# Editing a nanobody against a staphylococcal 4Fe-4S domain protein

Our target was a divergent 4Fe-4S mono-cluster domain-containing protein from Staphylococcaceae.

Target sequence: MAKQYTGNDIDVFFEPKRCIHAAECVKNLPSVFDTSKRPWVDPSQSDADTIARVVELCPSGALTYNRKDGAPNEHHDHTEVTIGDNNEIYLRGEATIKWNDETIYVNRAILKGDANTKEYPFYTKNN

Starting nanobody, numbered sequentially along the chain: EVQLVESGGGLVQAGGSLRLSCVASGIISRFAVQAWYRQPPGNERDWVATIMAGYTKYADSVKGRFTVSRDNAKNTLYLQMNSLEPEDTATYYCWDDDIDIWGQGTLVTVSS

Every structure and effect here was computed, with each design judged at its predicted interface, and nothing was measured.

## Asp98 to Phe

We began in the binder's CDR3, where Asp98 only grazed the target's Lys3. Changing it to Phe had a positive predicted effect, and this mutant became our template, the design to beat. The ring lay against the target's Met1, Lys3 and Pro16, although a little packing was lost elsewhere. Those side chains all offer hydrocarbon surface, which probably suited a ring better than a carboxylate.

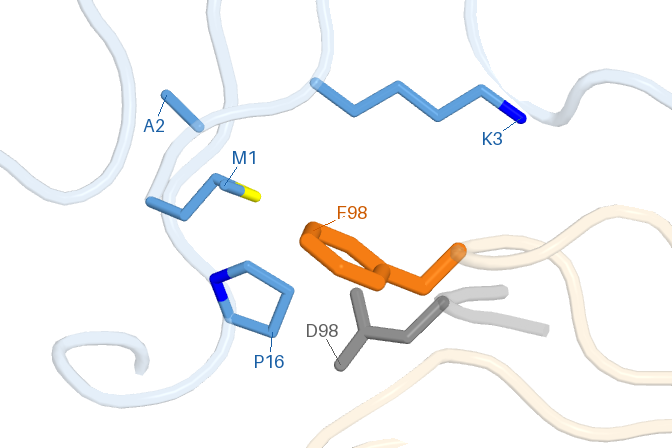
Asp98 to Phe beside Met1, Ala2, Lys3 and Pro16, with the old side chain gray, the new one orange and target residues blue. Only one of the repeated predictions is pictured each time, with dashes for its possible hydrogen bonds; a bond that most other predictions lack is treated as absent in the text.

## Ser29 to Glu

Over in CDR1, Ser29, which had no lasting contact with the target, became Glu. The predicted effect was positive, so the template now carried both Glu29 and Phe98. The glutamate formed a salt bridge with the target's Lys17, presumably supplying the reach and charge that serine lacked.

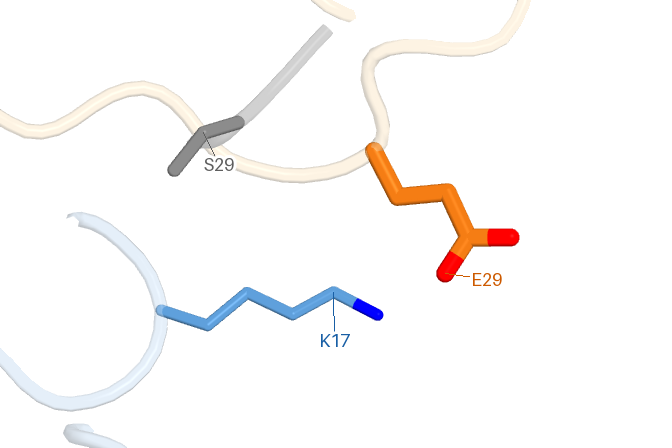
Ser29 to Glu near the target's Lys17, with the old binder laid onto the new pose.

## Glu29 to Gly and Phe98 to Leu

This mutant put Gly in place of Glu29, the partner of the target's Lys17, and Leu in place of Phe98, which covered Met1, Lys3 and Pro16. Together they had a negative predicted effect. The salt bridge vanished and leucine merely brushed the patch, so either loss could have mattered.

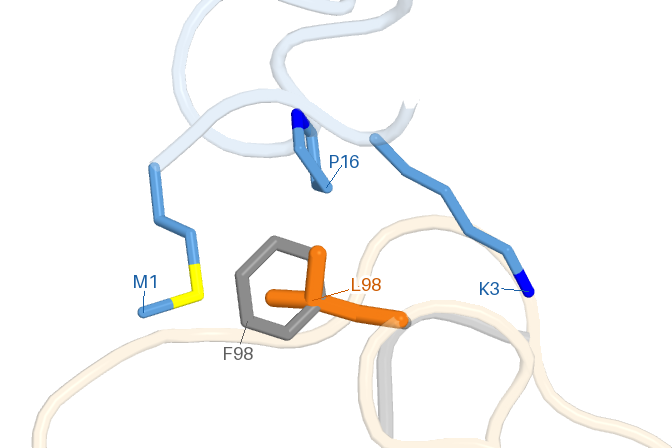
Phe98 to Leu beside the target's Met1, Lys3 and Pro16.

## Asp97 to Asn

Now consider Asp97 in CDR3. It made a backbone hydrogen bond and a salt bridge with the target's Lys3, and both hydrogen-bonded to and packed against Tyr5 and Trp40. With Asn there, the predicted effect was strongly negative, and no reliable pose emerged. Asparagine is almost the same shape, which points to the lost charge, or the loss of an acceptor oxygen.

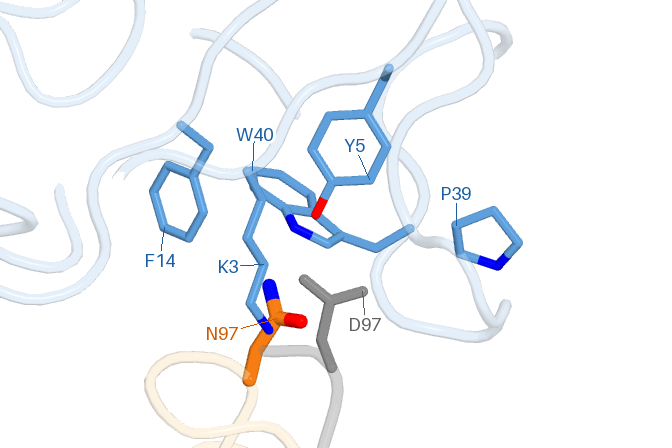
Asp97 to Asn among the target's Lys3, Tyr5, Phe14 and Trp40.

## Val33 to Trp and Trp95 to Gln

Val33 in CDR1 rested on the target's Phe14 and Trp40, and Trp95 in CDR3 on Arg38. They became Trp and Gln respectively, for a large negative predicted effect. Trp33 touched the target's Thr35 and Trp40, and Gln95 hydrogen-bonded to Arg38 while still packing there. But the binder's Lys57 lost its salt bridge, and its Ala32 and Phe98 left the target's Pro16. Perhaps the bulky ring displaced them, though neither edit was tested alone.

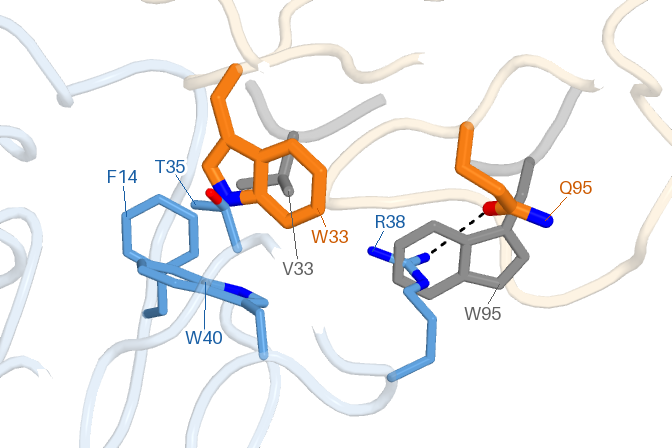
Val33 to Trp and Trp95 to Gln, with the target's Phe14, Thr35, Arg38 and Trp40.

## Met52 to Glu and Lys57 to Glu

In CDR2, Met52 nestled against the target's Ala22, Thr35 and Trp40, while Lys57 paired with Asp34. Both became Glu. The predicted effect was sharply negative, leaving no trustworthy pose. Burying a charge on a largely nonpolar surface and facing an acid with another acid were both plausible causes.

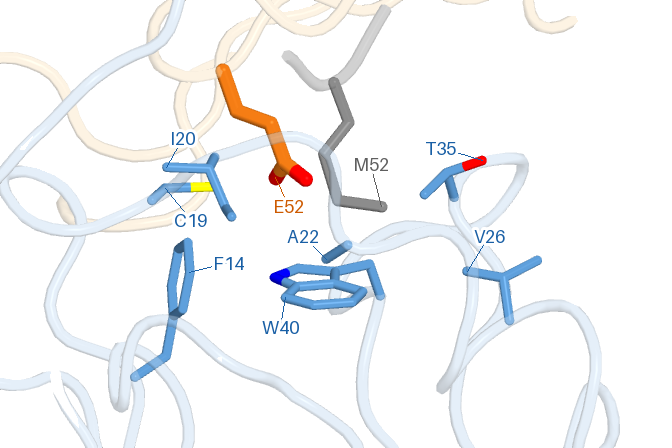
Met52 to Glu near the target's Phe14, Ala22, Thr35 and Trp40.

## Asp97 to Tyr

Here Tyr replaced the binder's Asp97, which engaged the target's Lys3, Tyr5 and Trp40. The result was a strongly negative predicted effect, without a dependable pose. An aromatic ring among aromatics apparently could not substitute for a compact, charged group.

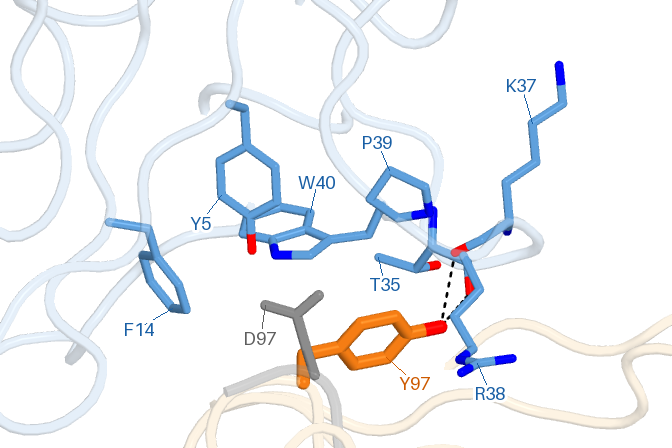
Asp97 to Tyr near the target's Tyr5, Phe14 and Trp40.

## Thr50 to Gln

Thr50 in CDR2 packed against the target's Thr35 and hydrogen-bonded to its backbone. Swapping in Gln had a heavily negative predicted effect, and the model could not place the binder with confidence. Glutamine can hydrogen-bond too, but was probably too long for so close a partner.

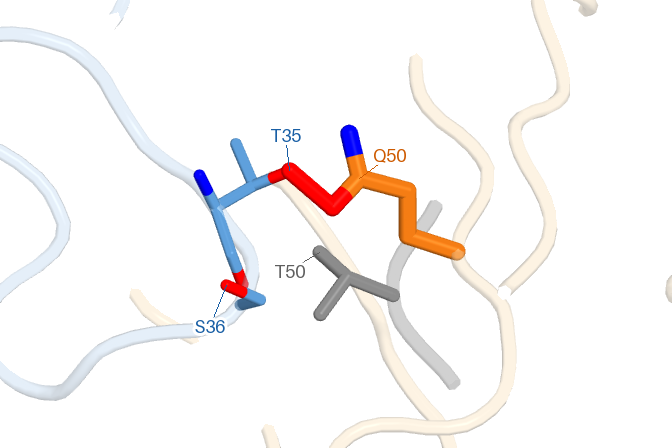
Thr50 to Gln beside the target's Thr35 and Ser36.

## Val33 to Gly and Asp97 to Gln

These edits removed the binder's valine from the target's Phe14 and Trp40, and put Gln where Asp97 met Lys3, Tyr5 and Trp40. In combination, their predicted effect was strongly negative. No convincing pose remained, perhaps because packing and charge disappeared together.

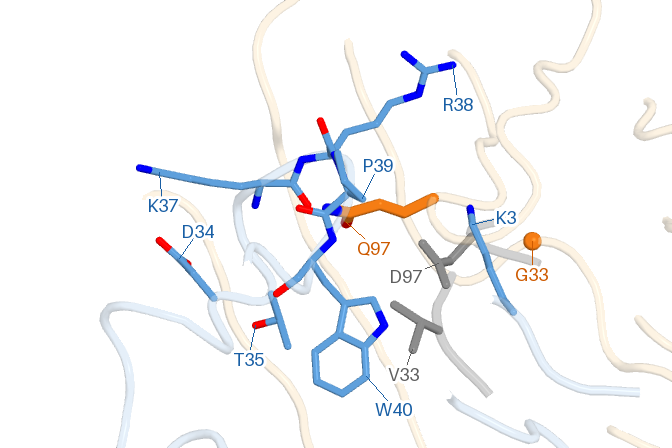
Val33 to Gly and Asp97 to Gln, laid onto the earlier pose, with the target's Lys3, Thr35 and Trp40.

## Asp97 to Leu

Next, Leu took over the binder's position 97, where aspartate bonded with the target's Lys3, Tyr5 and Trp40. The predicted effect was negative by a wide margin, and the pose was uncertain. Leucine branches like aspartate, but its side chain offers no polar bonds, which likely explains the drop.

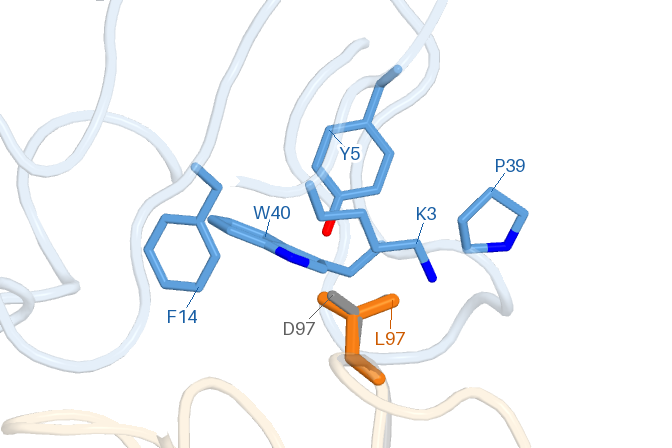
Asp97 to Leu, laid onto the earlier pose, near the target's Lys3, Tyr5 and Trp40.

## Val33 to Gly

What about changing only the binder's Val33 to Gly, where it sat on the target's Phe14 and Trp40? That had a large negative predicted effect. Glycine made no consistent contact, and new packing between the binder's Glu29 and the target's Pro16 did not compensate. The edit probably left a hollow beside the aromatic rings.

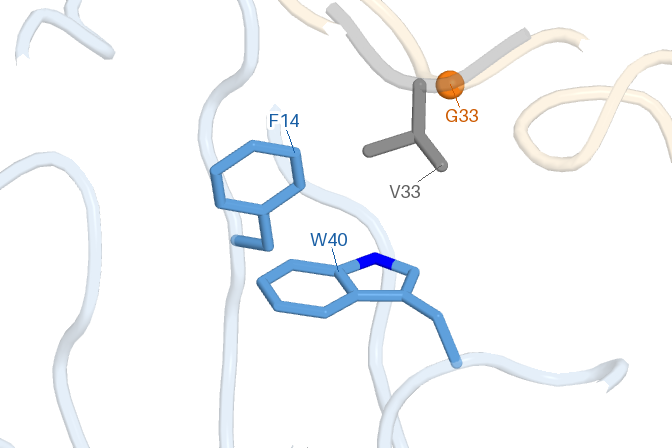
Val33 to Gly facing the target's Phe14 and Trp40.

## Tyr55 to Gln and Asp97 to Ile

Tyr55 in CDR2, which leaned on the target's Val26 and Thr35, became Gln, while Asp97, the partner of Lys3, Tyr5 and Trp40, became Ile. For this pair the predicted effect was steeply negative, with no credible pose. Losing the aspartate could have been enough, so we learned little about Tyr55.

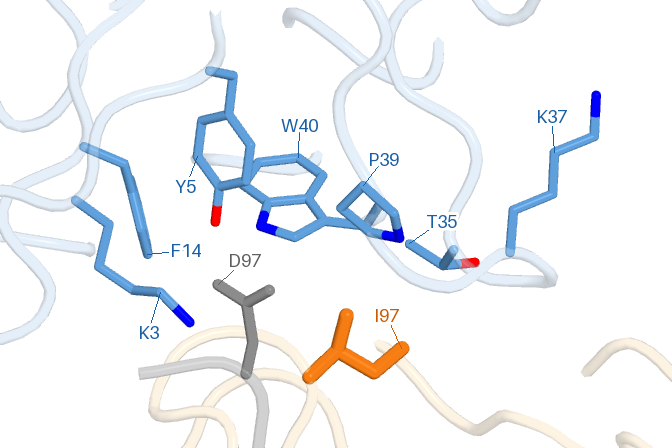
Asp97 to Ile near the target's Lys3, Tyr5, Phe14 and Trp40.

## Asp97 to Trp

This mutant set Trp at the binder's position 97, in place of the aspartate held by the target's Lys3, Tyr5 and Trp40. A strongly negative predicted effect followed. Trp97 kept the backbone bond to Lys3 and packed on Thr35 and Trp40, but the pose shifted. The binder's Val33 and Met52 came off the target's Trp40, and its Ala32 off Pro16. New contacts elsewhere evidently did not repay those losses and the missing salt bridge.

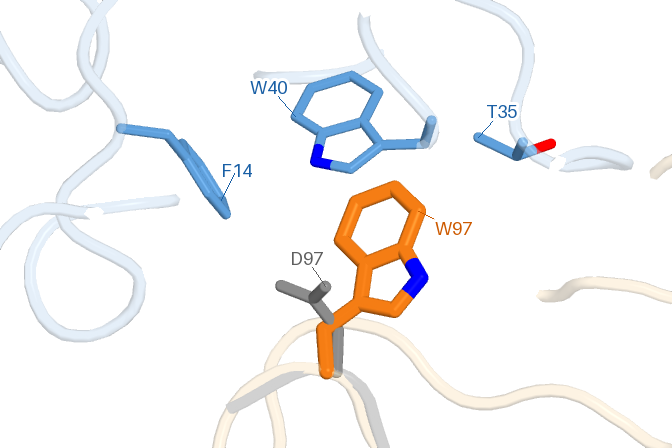
Asp97 to Trp with the target's Phe14, Thr35 and Trp40, the old binder laid onto the new pose.

## Ala32 to Trp and Asp97 to Trp

Tryptophan went in at both Ala32 in CDR1, which touched the target's Phe14 and Pro16, and Asp97, which bonded to Lys3, Tyr5 and Trp40. The predicted effect was severely negative, and no clear pose was found. Trp97 had fared badly alone, so we could not assign blame to Trp32.

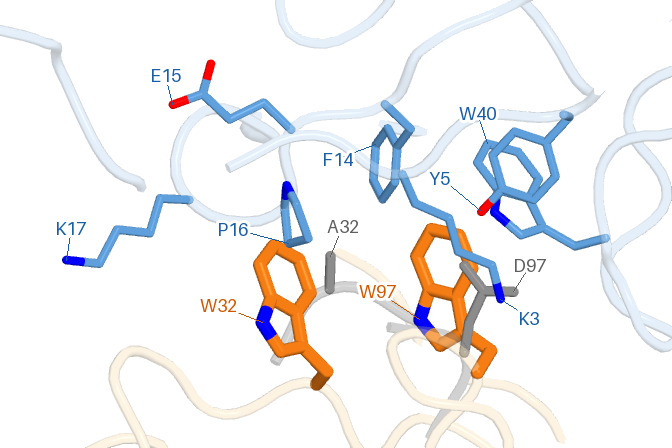
Ala32 to Trp and Asp97 to Trp, laid onto the earlier pose, with the target's Lys3, Phe14, Pro16 and Trp40.

## Phe98 to Glu

The binder's Phe98, lying across the target's Met1, Lys3 and Pro16, became Glu. Its predicted effect was strongly negative. Only the Pro16 contact survived, and no salt bridge formed with Lys3. As with the original aspartate, an acid seemed a poor match for this hydrocarbon patch.

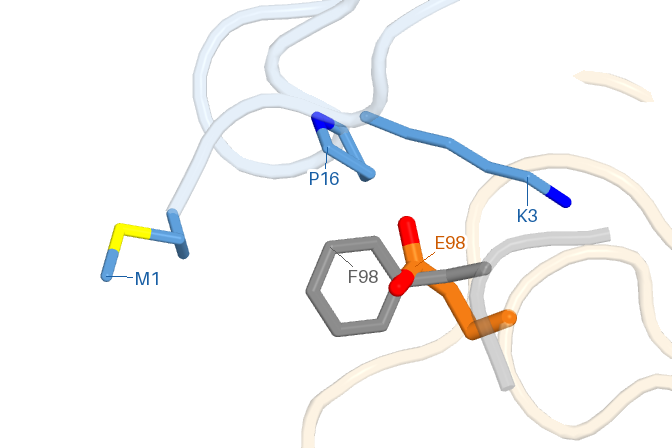
Phe98 to Glu beside the target's Met1, Lys3 and Pro16.

## Phe31 to Asn and Val33 to Leu

Back in CDR1, Phe31, which had no persistent target contact in the template, became Asn, and Val33, on the target's Phe14 and Trp40, became Leu. The predicted effect was positive, and both edits entered the template. Asn31 hydrogen-bonded to the target's Thr124 and the backbone of Cys19, while Leu33 packed on Thr35 and Trp40. The binder's Glu29 gained contact with Pro16, and its Met52 left Ala22. New polar bonds with continued nonpolar packing may explain the gain, but we could not divide the credit.

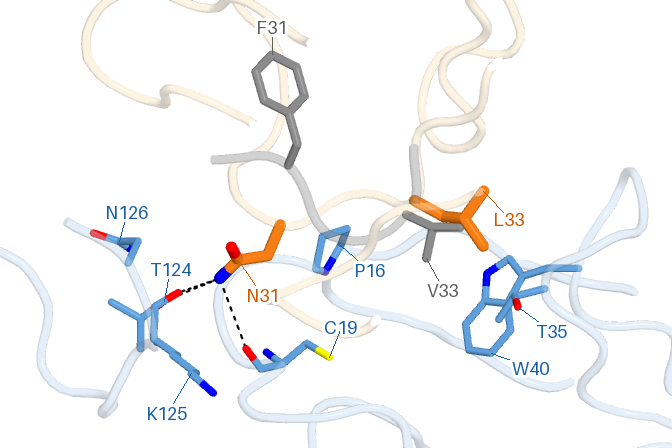
Phe31 to Asn and Val33 to Leu, with the target's Cys19, Thr35, Trp40 and Thr124.

## Ala32 to Trp

In this template the binder's Ala32 touched the target's Pro16. Enlarging it to Trp had a negative predicted effect. The ring still met Pro16, but the binder's Phe98 lost its packing there, as did Asp97 on the target's Trp40. The extra bulk probably nudged CDR3 aside.

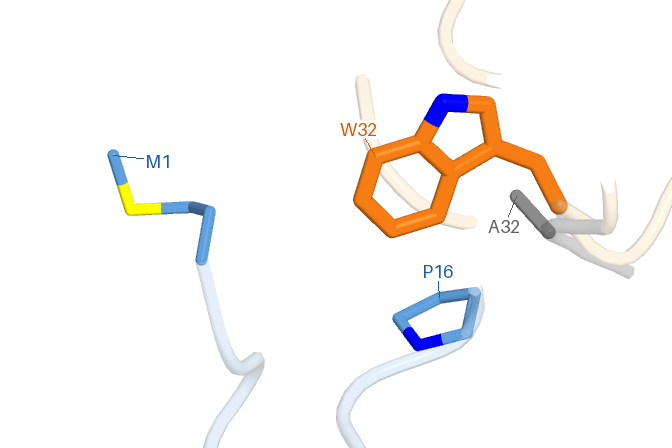
Ala32 to Trp near the target's Met1 and Pro16.

## What this target wants from a binder

The best design combined Ser29 to Glu, Phe31 to Asn, Val33 to Leu and Asp98 to Phe. Against the start, the predicted effect was strongly positive, although the modelled interface was only moderately confident.

Final sequence: EVQLVESGGGLVQAGGSLRLSCVASGIIERNALQAWYRQPPGNERDWVATIMAGYTKYADSVKGRFTVSRDNAKNTLYLQMNSLEPEDTATYYCWDDFIDIWGQGTLVTVSS

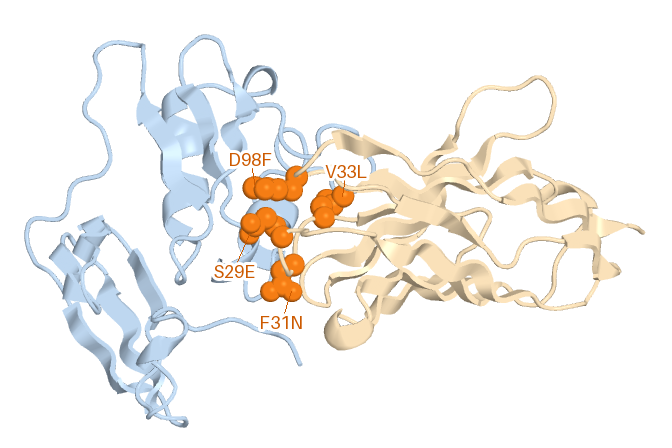
The whole final complex, with the target pale blue, the binder pale orange and the changed side chains as orange spheres.

So what did the predictions favor? Above all, they favored aspartate at binder position 97, bonded to the target's Lys3 and Tyr5 and resting on Trp40. Every replacement tried fared far worse. Next door, they preferred phenylalanine at 98 to either acid for covering the target's Met1, Lys3 and Pro16.

In CDR1, they favored a small residue at 32 and a medium aliphatic one at 33 against the target's Trp40, with Leu33 accompanied by a hydrogen-bonding Asn31. Glu29 helped when introduced, though in the final model it packed on the target's Pro16 and no longer showed the Lys17 salt bridge.

In CDR2, they favored a short Thr50 against the target's Thr35 and, judging from a joint edit, nonpolar Met52 with positive Lys57. The binder's Trp95, Asp100 and Trp102 surrounded the target's Arg38, but none was tested alone.

The things to avoid, on these predictions, were losing the carboxylate at binder position 97, hollowing out 33, crowding 32, putting glutamine at 50, and placing acids at 98 or at 52 and 57 together.